# Antibody substitutions against an H-NS histone family protein

The target is an H-NS histone family protein from Rhodobacterales.

Target sequence: MDIDLKQYSRSELLELTKQIDETMENKLKQNMKNALAEMVEVAKKHDVPFADVIEFYERKNRKKPAQVGLTYTNPNDPSQTWTGKGRRPAWVLEMLREGMTYDDMLT

Starting antibody Fv, each chain numbered sequentially: VH: QVQLVQSGAEVKKPGSSVKVSCKASGYTFDIFAISWVRQAPGQGLEWIGGIIVKYDITNYNAKFQGRVTITVDKSTTTAYMELSSLRSEDTAVYFCARQPPHRTGRHMTVWGQGTTVTVSS VL: DIQMTQSPSSLSASVGDRVTITCKASQSIFDYLAWYQQKPGKAPKFLIYAASNLGSGVPDRFSGSGSGTDFTLTISSLQPEDFATYFCQQHLDDPLTFGQGTKLEIK

Modelled complex:
């Protein structure tokens, strides 16, 4: 990288940081769009509708059990965590009843 | 303590725009999606559009034909819905609602109190 | 667009009655169906997702069933606080669509 940051004022550096953050968010969005397009083409190669592949994945993910040794965090209270070991905390059960999956709670 | 608080009632003239805010609190904002739903007086519920907060991915009901823009400000945990070129038939209560980010979870678990938008000449 | 048709449009019942409300989708939505309760002047209240999964804090007298195109909401023993309008909602495909509502009136 050949950018010389010393030639910019403090206010210009703050503006540059904002533009970098926005650019990184846009690149992530574009990467997700590209990945989706490739997944659609893979579904076509296997002669299945992409929507059916997504439904298949989502049904499996609803049934996916918690994994021991990972960290799960309550979306409604980040101070509450669980290791996937032992009895499920009440907040985990509450989140599952609202339609979240274990993967949604991984940190 | 999970809460969605919407901006106040609006009275607008035809042809103008309205921007409704929805302040989220008590939860990790970018894990969820947000939808906007409206209800005309004495009528049922109509989905306007939604946003997956983490990826800033929006999807709109084609009925609103590019008149709607849904955005989020992650730093203030606030969602916005702007509806332009208002008509009298846009008179409704507008709700924001929190959703899980998944297809099987696009139901709306936490709702804002609603914002009445009245469009009259 | 996937059309959701509820039946009946209105219903009168007594406290203690078993009540069944139906919802029919214009095409298969697998189990992607939610139910909501709405009282006059209030936001809808979430009851059920994925046809049969009760939300947190929803009384167990409420139940849902069905898959494909035909779904039911059942209240096993009607209580005075159950007077409301009930909506079904599909979320298989955009736009998300709601049934027209069923107004439950208590005799």
């Amino acid at each position: 990288m050949d950018i010389d940051l010393k030639q910019y004022s403090r206010s210009e550096l703050l503006e540059l940081t904002k533009q970098i953050d926005e650019t990184m968010e846009n690149k992530l969005k574009q990467n997700m769009k590209n990945a989706l397009a490739e997944m659609v083409e893979v579904a076509k190669k296997h002669d299945v509708p992409f929507a059916d592949v997504i439904e298949f994945y989502e049904r499996k993910n609803r049934k996916k059990p918690a994994q021991v040794g990972l960290t799960y965090t309550n979306p409604n209270d980040p101070s509450q965590t669980w290791t996937g070991k032992g009895r499920r905390p009440a907040w985990v059960l509450e989140m599952l009843r609202e339609g979240m999956t274990y993967d949604d709670m991984l940190t | 303590q999970v809460q969605l608080v919407q901006s106040g009632a609006e009275v607008k003239k035809p042809g103008s725009s309205v921007k409704v805010s929805c302040k989220a609190s008590g939860y990790t904002f970018d894990i969820f999606a947000i939808s906007w739903v409206r209800q005309a007086p004495g009528q049922g519920l109509e989905w306007i559009g939604g946003i997956i907060v983490k990826y800033d991915i929006t999807n709109y009901n084609a009925k609103f034909q590019g008149r709607v823009t849904i955005t989020v400000d992650k730093s203030t945990t606030t969602a916005y819905m702007e509806l332009s070129s208002l008509r009298s038939e846009d008179t409704a209560v507008y709700f924001c609602a929190r959703q899980p980010p998944h297809r099987t979870g696009r139901h709306m678990t936490v709702w804002g109190q609603g914002t009445t938008v009245t469009v009259s000449s | 667009d996937i059309q959701m048709t509820q039946s009946p449009s209105s219903l009168s019942a007594s406290v203690g009655d078993r009540v069944t409300i139906t919802c029919k989708a214009s095409q298969s939505i697998f189990d992607y169906l939610a139910w909501y309760q709405q009282k006059p002047g209030k936001a809808p209240k979430f009851l059920i997702y994925a046809a049969s999964n009760l939300g947190s804090g929803v009384p167990d007298r409420f139940s849902g069933s069905g898959s494909g195109t035909d779904f039911t909401l059942t209240i096993s023993s009607l209580q005075p606080e159950d007077f409301a309008t009930y909506f079904c909602q599909q979320h298989l495909d955009d736009p998300l669509t709601f049934g027209q509502g069923t107004k439950l009136e208590i005799k």

All structures and binding outcomes here are computational predictions, not assay results.

## Light-chain Gly55 to alanine

The first mutant puts alanine in place of light-chain Gly55, which grazes target Arg97. On this prediction, binding would be no different. Alanine also only grazes Arg97, and although heavy-chain Thr104 and Thr109 gain hydrogen bonds to the target, the starting design remains the baseline.

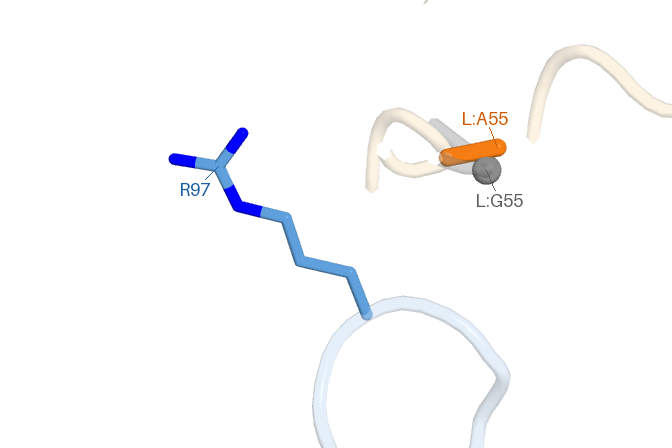
Alanine (orange) in place of light-chain Gly55 (gray), with target Arg97 (blue). Each close-up shows one of several predicted models, with close polar atoms joined by dashes; the discussion ignores those that don't recur across predictions.

## Heavy-chain Tyr27 to methionine, His102 to glutamine

Methionine goes in place of heavy-chain Tyr27, which rests on target Asn76, and glutamine in place of heavy-chain His102, which touches target Thr101 and hydrogen-bonds to Asp104. The predicted verdict is neutral. Methionine makes only glancing contact, while glutamine keeps the Asp104 bond, which may explain the tolerance. Neither is kept.

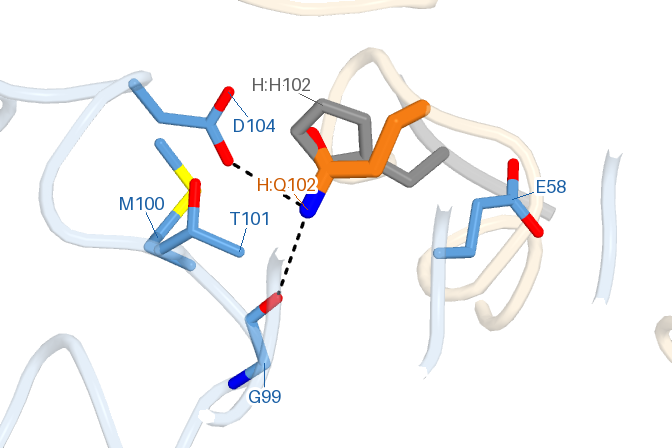
Glutamine in place of heavy-chain His102, with target Thr101 and Asp104.

## Heavy-chain His102 to lysine, light-chain Asn53 to glutamate

This mutant has lysine in place of heavy-chain His102, the partner of target Asp104, and glutamate in place of light-chain Asn53, which has no lasting target contact. Computed binding is weaker, so the baseline stands. The complex cannot be modelled reliably, leaving the cause open.

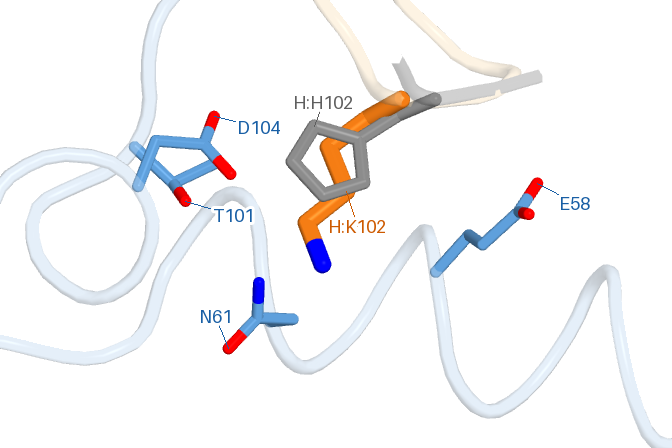
Lysine in place of heavy-chain His102, with target Glu58, Thr101 and Asp104.

## Heavy-chain Ile57 to tyrosine

Tyrosine goes in place of heavy-chain Ile57, a CDR-H2 residue without persistent target contact. No change in binding is predicted, and the substitution is dropped. Tyrosine does not engage the target either, so its ring appears to add little.

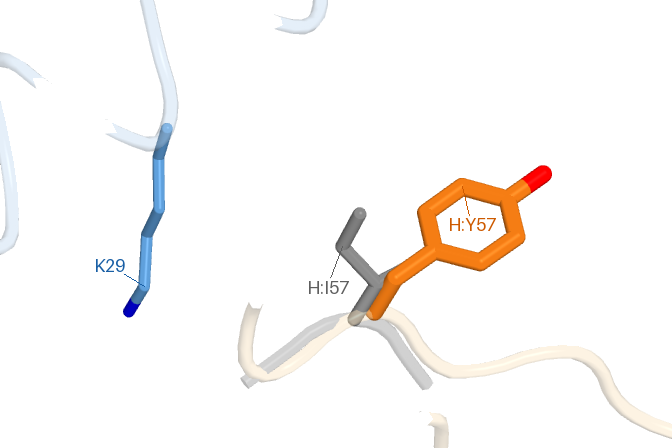
Tyrosine in place of heavy-chain Ile57, with target Lys29.

## Heavy-chain Pro100 to asparagine, Pro101 to methionine

In CDR-H3, asparagine goes in place of heavy-chain Pro100 and methionine in place of Pro101. Both prolines lie against target Met100, and the first also meets Gly99. Predicted affinity matches the baseline, which stays. Asparagine only brushes the target and methionine makes no steady contact, suggesting that the prolines' packing contributes little.

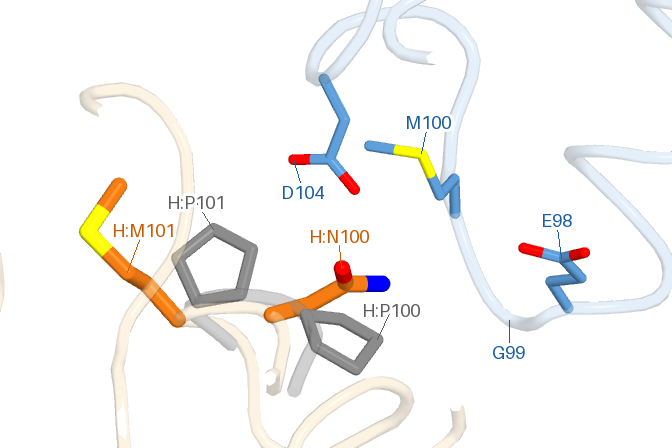
Asparagine and methionine in place of heavy-chain Pro100 and Pro101, with target Gly99 and Met100.

## Heavy-chain Thr104 to arginine, light-chain Asp31 to asparagine

This mutant puts arginine in place of heavy-chain Thr104, which touches target Glu58, and asparagine in place of light-chain Asp31, which forms a salt bridge with target Arg62. On this prediction, binding would weaken, and both are discarded. No dependable structure emerges. Losing the charge pair is a plausible cause, but the arginine could also contribute.

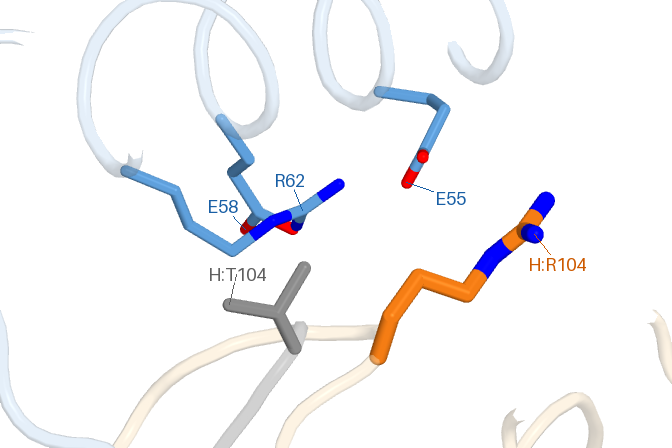
Arginine in place of heavy-chain Thr104, with target Glu55, Glu58 and Arg62.

## Heavy-chain Tyr55 to valine, light-chain Tyr49 to arginine

Valine goes in place of heavy-chain Tyr55, which skims target Lys29 and Met32, and arginine in place of light-chain Tyr49. That framework tyrosine lies along target Arg97, Glu98 and Gly99 and hydrogen-bonds to the Leu96 backbone. The predicted verdict is a loss, so both tyrosines stay. The mutant's placement is uncertain. Trading a well-packed ring for a positive charge beside target Arg97 may hurt, though the substitutions are not separated.

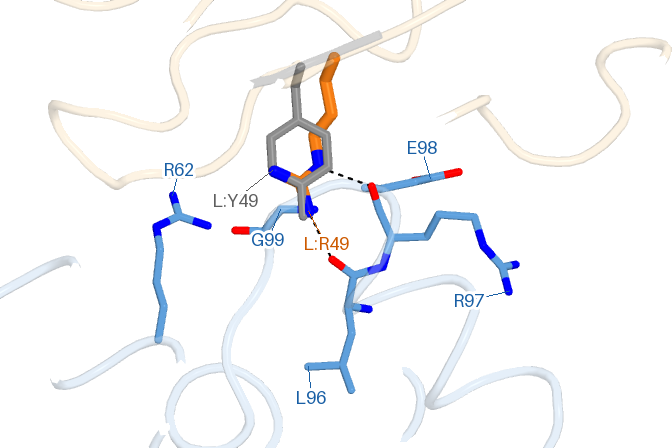
Arginine in place of light-chain Tyr49, with target Leu96 through Gly99.

## Heavy-chain Ile31 to lysine, Thr104 to serine

This mutant has lysine in place of heavy-chain Ile31, which contacts target Pro75, and serine in place of heavy-chain Thr104, which contacts target Glu58. Computed binding is unaltered, and neither is kept. Lysine retains Pro75 and hydrogen-bonds to the target backbone at Asp104 and Leu106, while the serine's backbone bonds to Glu58. These bonds may only repay the cost of displacing water.

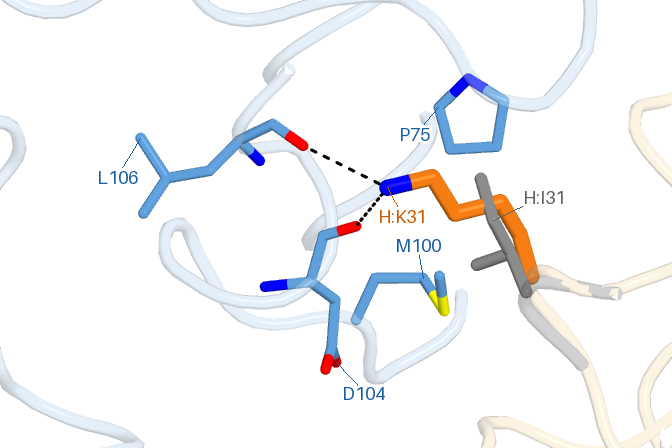
Lysine in place of heavy-chain Ile31, with target Pro75, Asp104 and Leu106.

## Heavy-chain Arg98 to histidine

Histidine goes in place of heavy-chain Arg98, which hydrogen-bonds to target Asn76 and forms a salt bridge with target Glu98. The predicted change in binding is a large decrease, so arginine stays. The mutant cannot be placed with confidence, but histidine, shorter and mostly uncharged, probably cannot serve both partners.

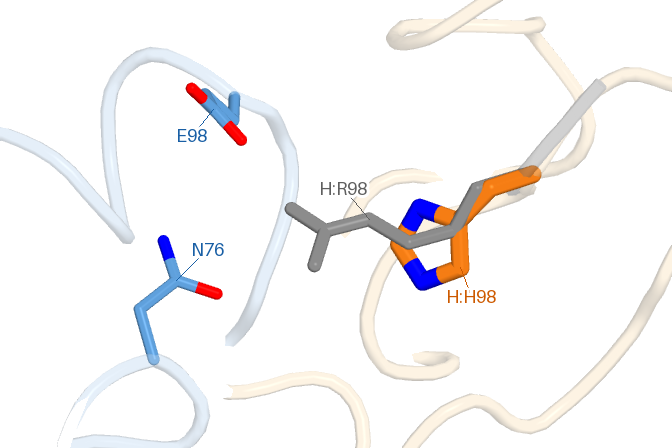
Histidine in place of heavy-chain Arg98, overlaid on the baseline's pose, with target Asn76 and Glu98.

## Heavy-chain His102 to arginine, Thr104 to glycine

This mutant puts arginine in place of heavy-chain His102, which contacts target Thr101 and Asp104, and glycine in place of heavy-chain Thr104, which touches target Glu58. Predicted affinity rises, and the pair enters the baseline. Arginine forms salt bridges with target Glu58 and Asp104 and hydrogen-bonds to the Gly99 backbone, while glycine has no stable contact. Spanning the two acids is the likely benefit, although glycine may help by making room.

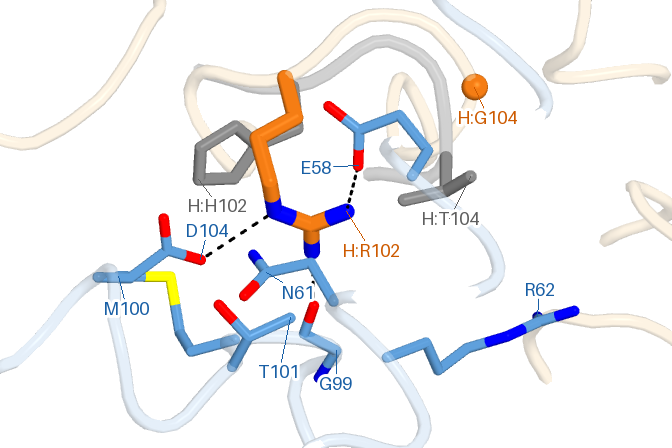
Arginine and glycine in place of heavy-chain His102 and Thr104, with target Glu58, Gly99 and Asp104.

## Heavy-chain Arg102 to serine, Thr109 to glutamine

Serine goes in place of heavy-chain Arg102, which links target Glu58 and Asp104, and glutamine in place of heavy-chain Thr109, which rests on target Glu98. On this prediction, binding would be weaker, so the baseline holds. Serine scarcely reaches the acids, and light-chain Tyr32 loses its hydrogen bond to target Glu55. These losses probably outweigh glutamine's new bond to the Glu98 backbone.

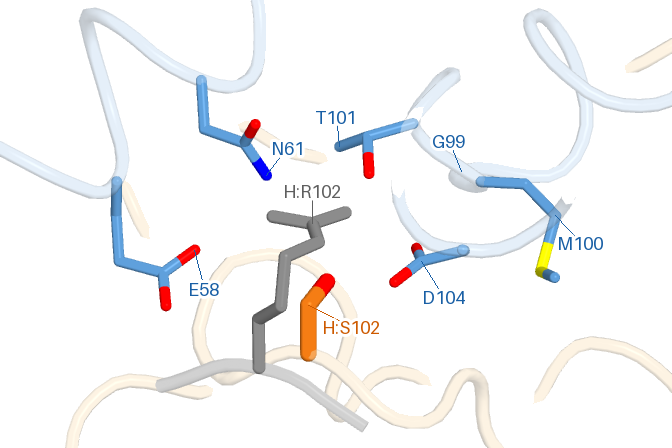
Serine in place of heavy-chain Arg102, with target Glu58, Gly99 and Asp104.

## Heavy-chain Arg103 to histidine, light-chain Ser56 to asparagine

This mutant has histidine in place of heavy-chain Arg103, which lies against target Ile54, and asparagine in place of light-chain Ser56, which just reaches target Glu94 and Arg97. Computed binding is tighter, and both are carried forward. Histidine keeps the Ile54 contact. Asparagine settles against Glu94 and Arg97 and hydrogen-bonds to the Glu94 backbone, so its extra length may help, though histidine could share the credit.

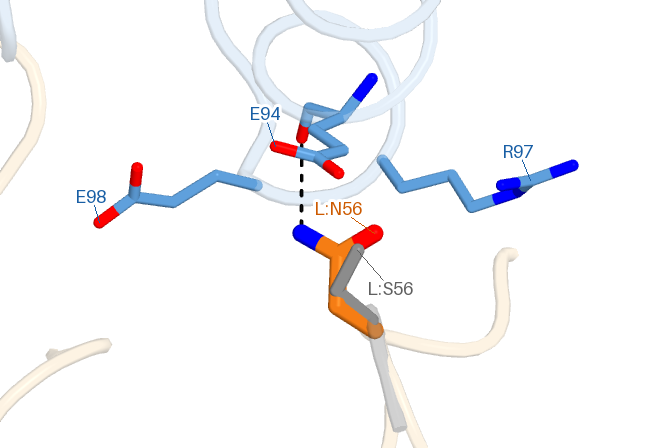
Asparagine in place of light-chain Ser56, with target Glu94 and Arg97.

## Heavy-chain Pro100 to leucine

Leucine goes in place of heavy-chain Pro100, which now sits against target Met100. The predicted change in binding is an increase, and leucine joins the baseline. It covers target Gly99 as well as Met100, plausibly fitting this loop better than proline or the polar asparagine tried earlier. Neighbouring CDR-H3 residues lose some packing, while heavy-chain Tyr55 gains contact with target Leu28 and Met32 and the heavy-chain Asp56 backbone bonds to target Lys29. Part of the benefit may therefore be indirect.

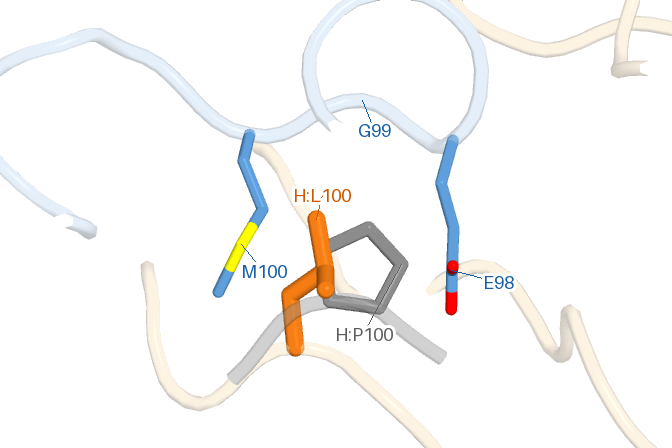
Leucine in place of heavy-chain Pro100, with target Gly99 and Met100.

## Heavy-chain Arg102 to serine, Gly104 to histidine

This mutant puts serine in place of heavy-chain Arg102, still paired with target Glu58 and Asp104, and histidine in place of heavy-chain Gly104, which grazes Glu58. Predicted affinity falls below the baseline, and neither is kept. Histidine hydrogen-bonds to Glu58, but serine has no lasting contact and heavy-chain His103 loses its hold on target Glu55 and Glu58. The new bond apparently cannot replace the salt bridges.

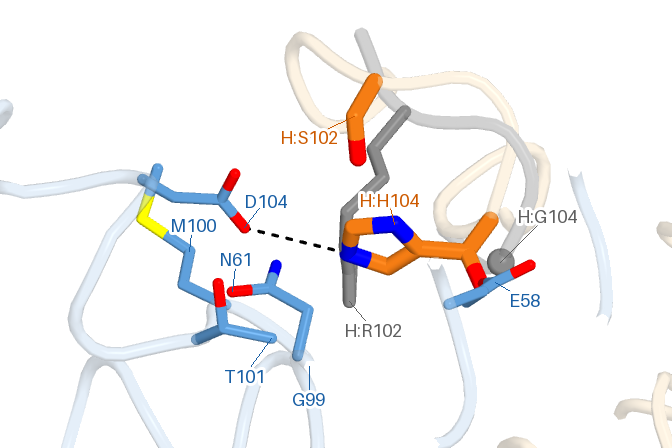
Serine and histidine in place of heavy-chain Arg102 and Gly104, with target Glu58 and Asp104.

## Heavy-chain Arg102 to histidine, light-chain Asn56 to serine

Histidine returns in place of heavy-chain Arg102, which spans the same target acids, and serine in place of light-chain Asn56, which bonds to the backbone of target Glu94. On this prediction, binding would weaken, so the baseline stands. Histidine hydrogen-bonds to both acids and the target Gly99 backbone but forms no salt bridges, and serine loses the Glu94 bond. Either loss, or both, could be responsible.

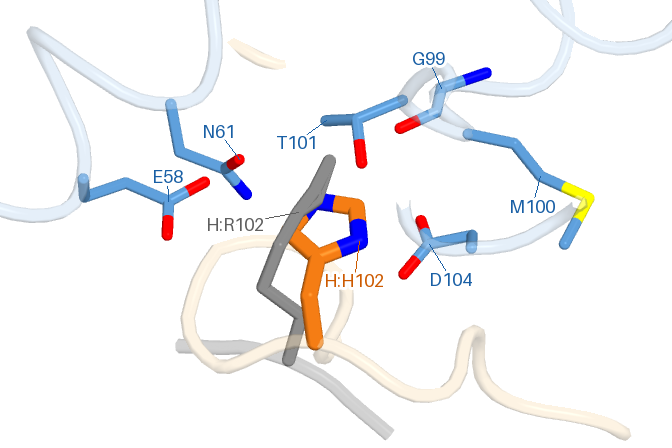
Histidine in place of heavy-chain Arg102, with target Glu58, Gly99 and Asp104.

## Light-chain Asp31 to asparagine

Asparagine goes in place of light-chain Asp31, which now forms salt bridges with target Arg59 and Arg62. The predicted verdict is a large loss, so aspartate stays. Asparagine holds neither arginine, and some heavy-chain packing against target Asn76 and Met32 disappears. Because the two side chains are similar in size, the negative charge is probably what matters.

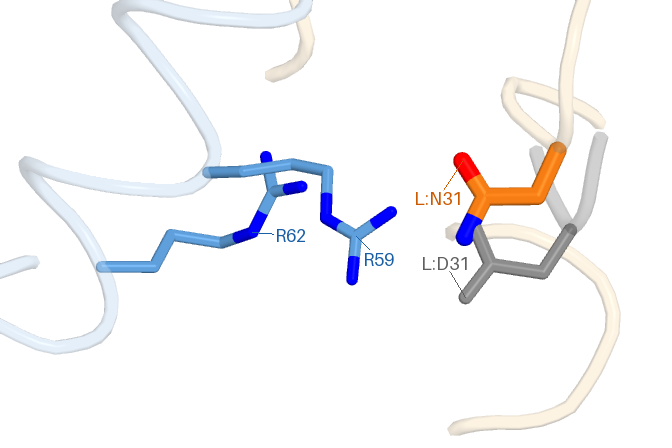
Asparagine in place of light-chain Asp31, with target Arg59 and Arg62.

## The substitutions carried forward

The best design carries heavy-chain Leu100, Arg102, His103 and Gly104 with light-chain Asn56. It is predicted to bind far better than the starting design, with moderate confidence in the modelled interface.

Final sequence: VH: QVQLVQSGAEVKKPGSSVKVSCKASGYTFDIFAISWVRQAPGQGLEWIGGIIVKYDITNYNAKFQGRVTITVDKSTTTAYMELSSLRSEDTAVYFCARQLPRHGGRHMTVWGQGTTVTVSS VL: DIQMTQSPSSLSASVGDRVTITCKASQSIFDYLAWYQQKPGKAPKFLIYAASNLGNGVPDRFSGSGSGTDFTLTISSLQPEDFATYFCQQHLDDPLTFGQGTKLEIK

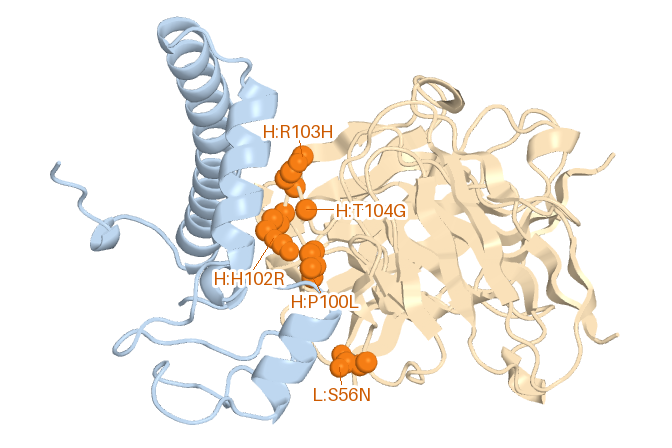
The final complex, with the target pale blue, the antibody pale orange and the substituted side chains as orange spheres.

## What this target wants from a binder

The predictions favor complementary charges: heavy-chain Arg98 against target Glu98, light-chain Asp31 against target Arg59 and Arg62, and heavy-chain Arg102 between target Glu58 and Asp104. Single substitutions support the first two, while the evidence for Arg102 comes from paired ones.

Around these, they favor nonpolar leucine at heavy-chain position 100, over target Gly99 and Met100. With less certainty, they favor aromatic light-chain Tyr49 along target Leu96 to Gly99, light-chain Asn56 reaching the backbone of target Glu94, and heavy-chain His103 and Gly104 beside the target helix bearing Ile54 and Glu58.

They argue against removing the paired charges or shortening the two arginines. Extra hydrogen bonds alone, such as those from lysine at heavy-chain position 31, need not improve predicted binding.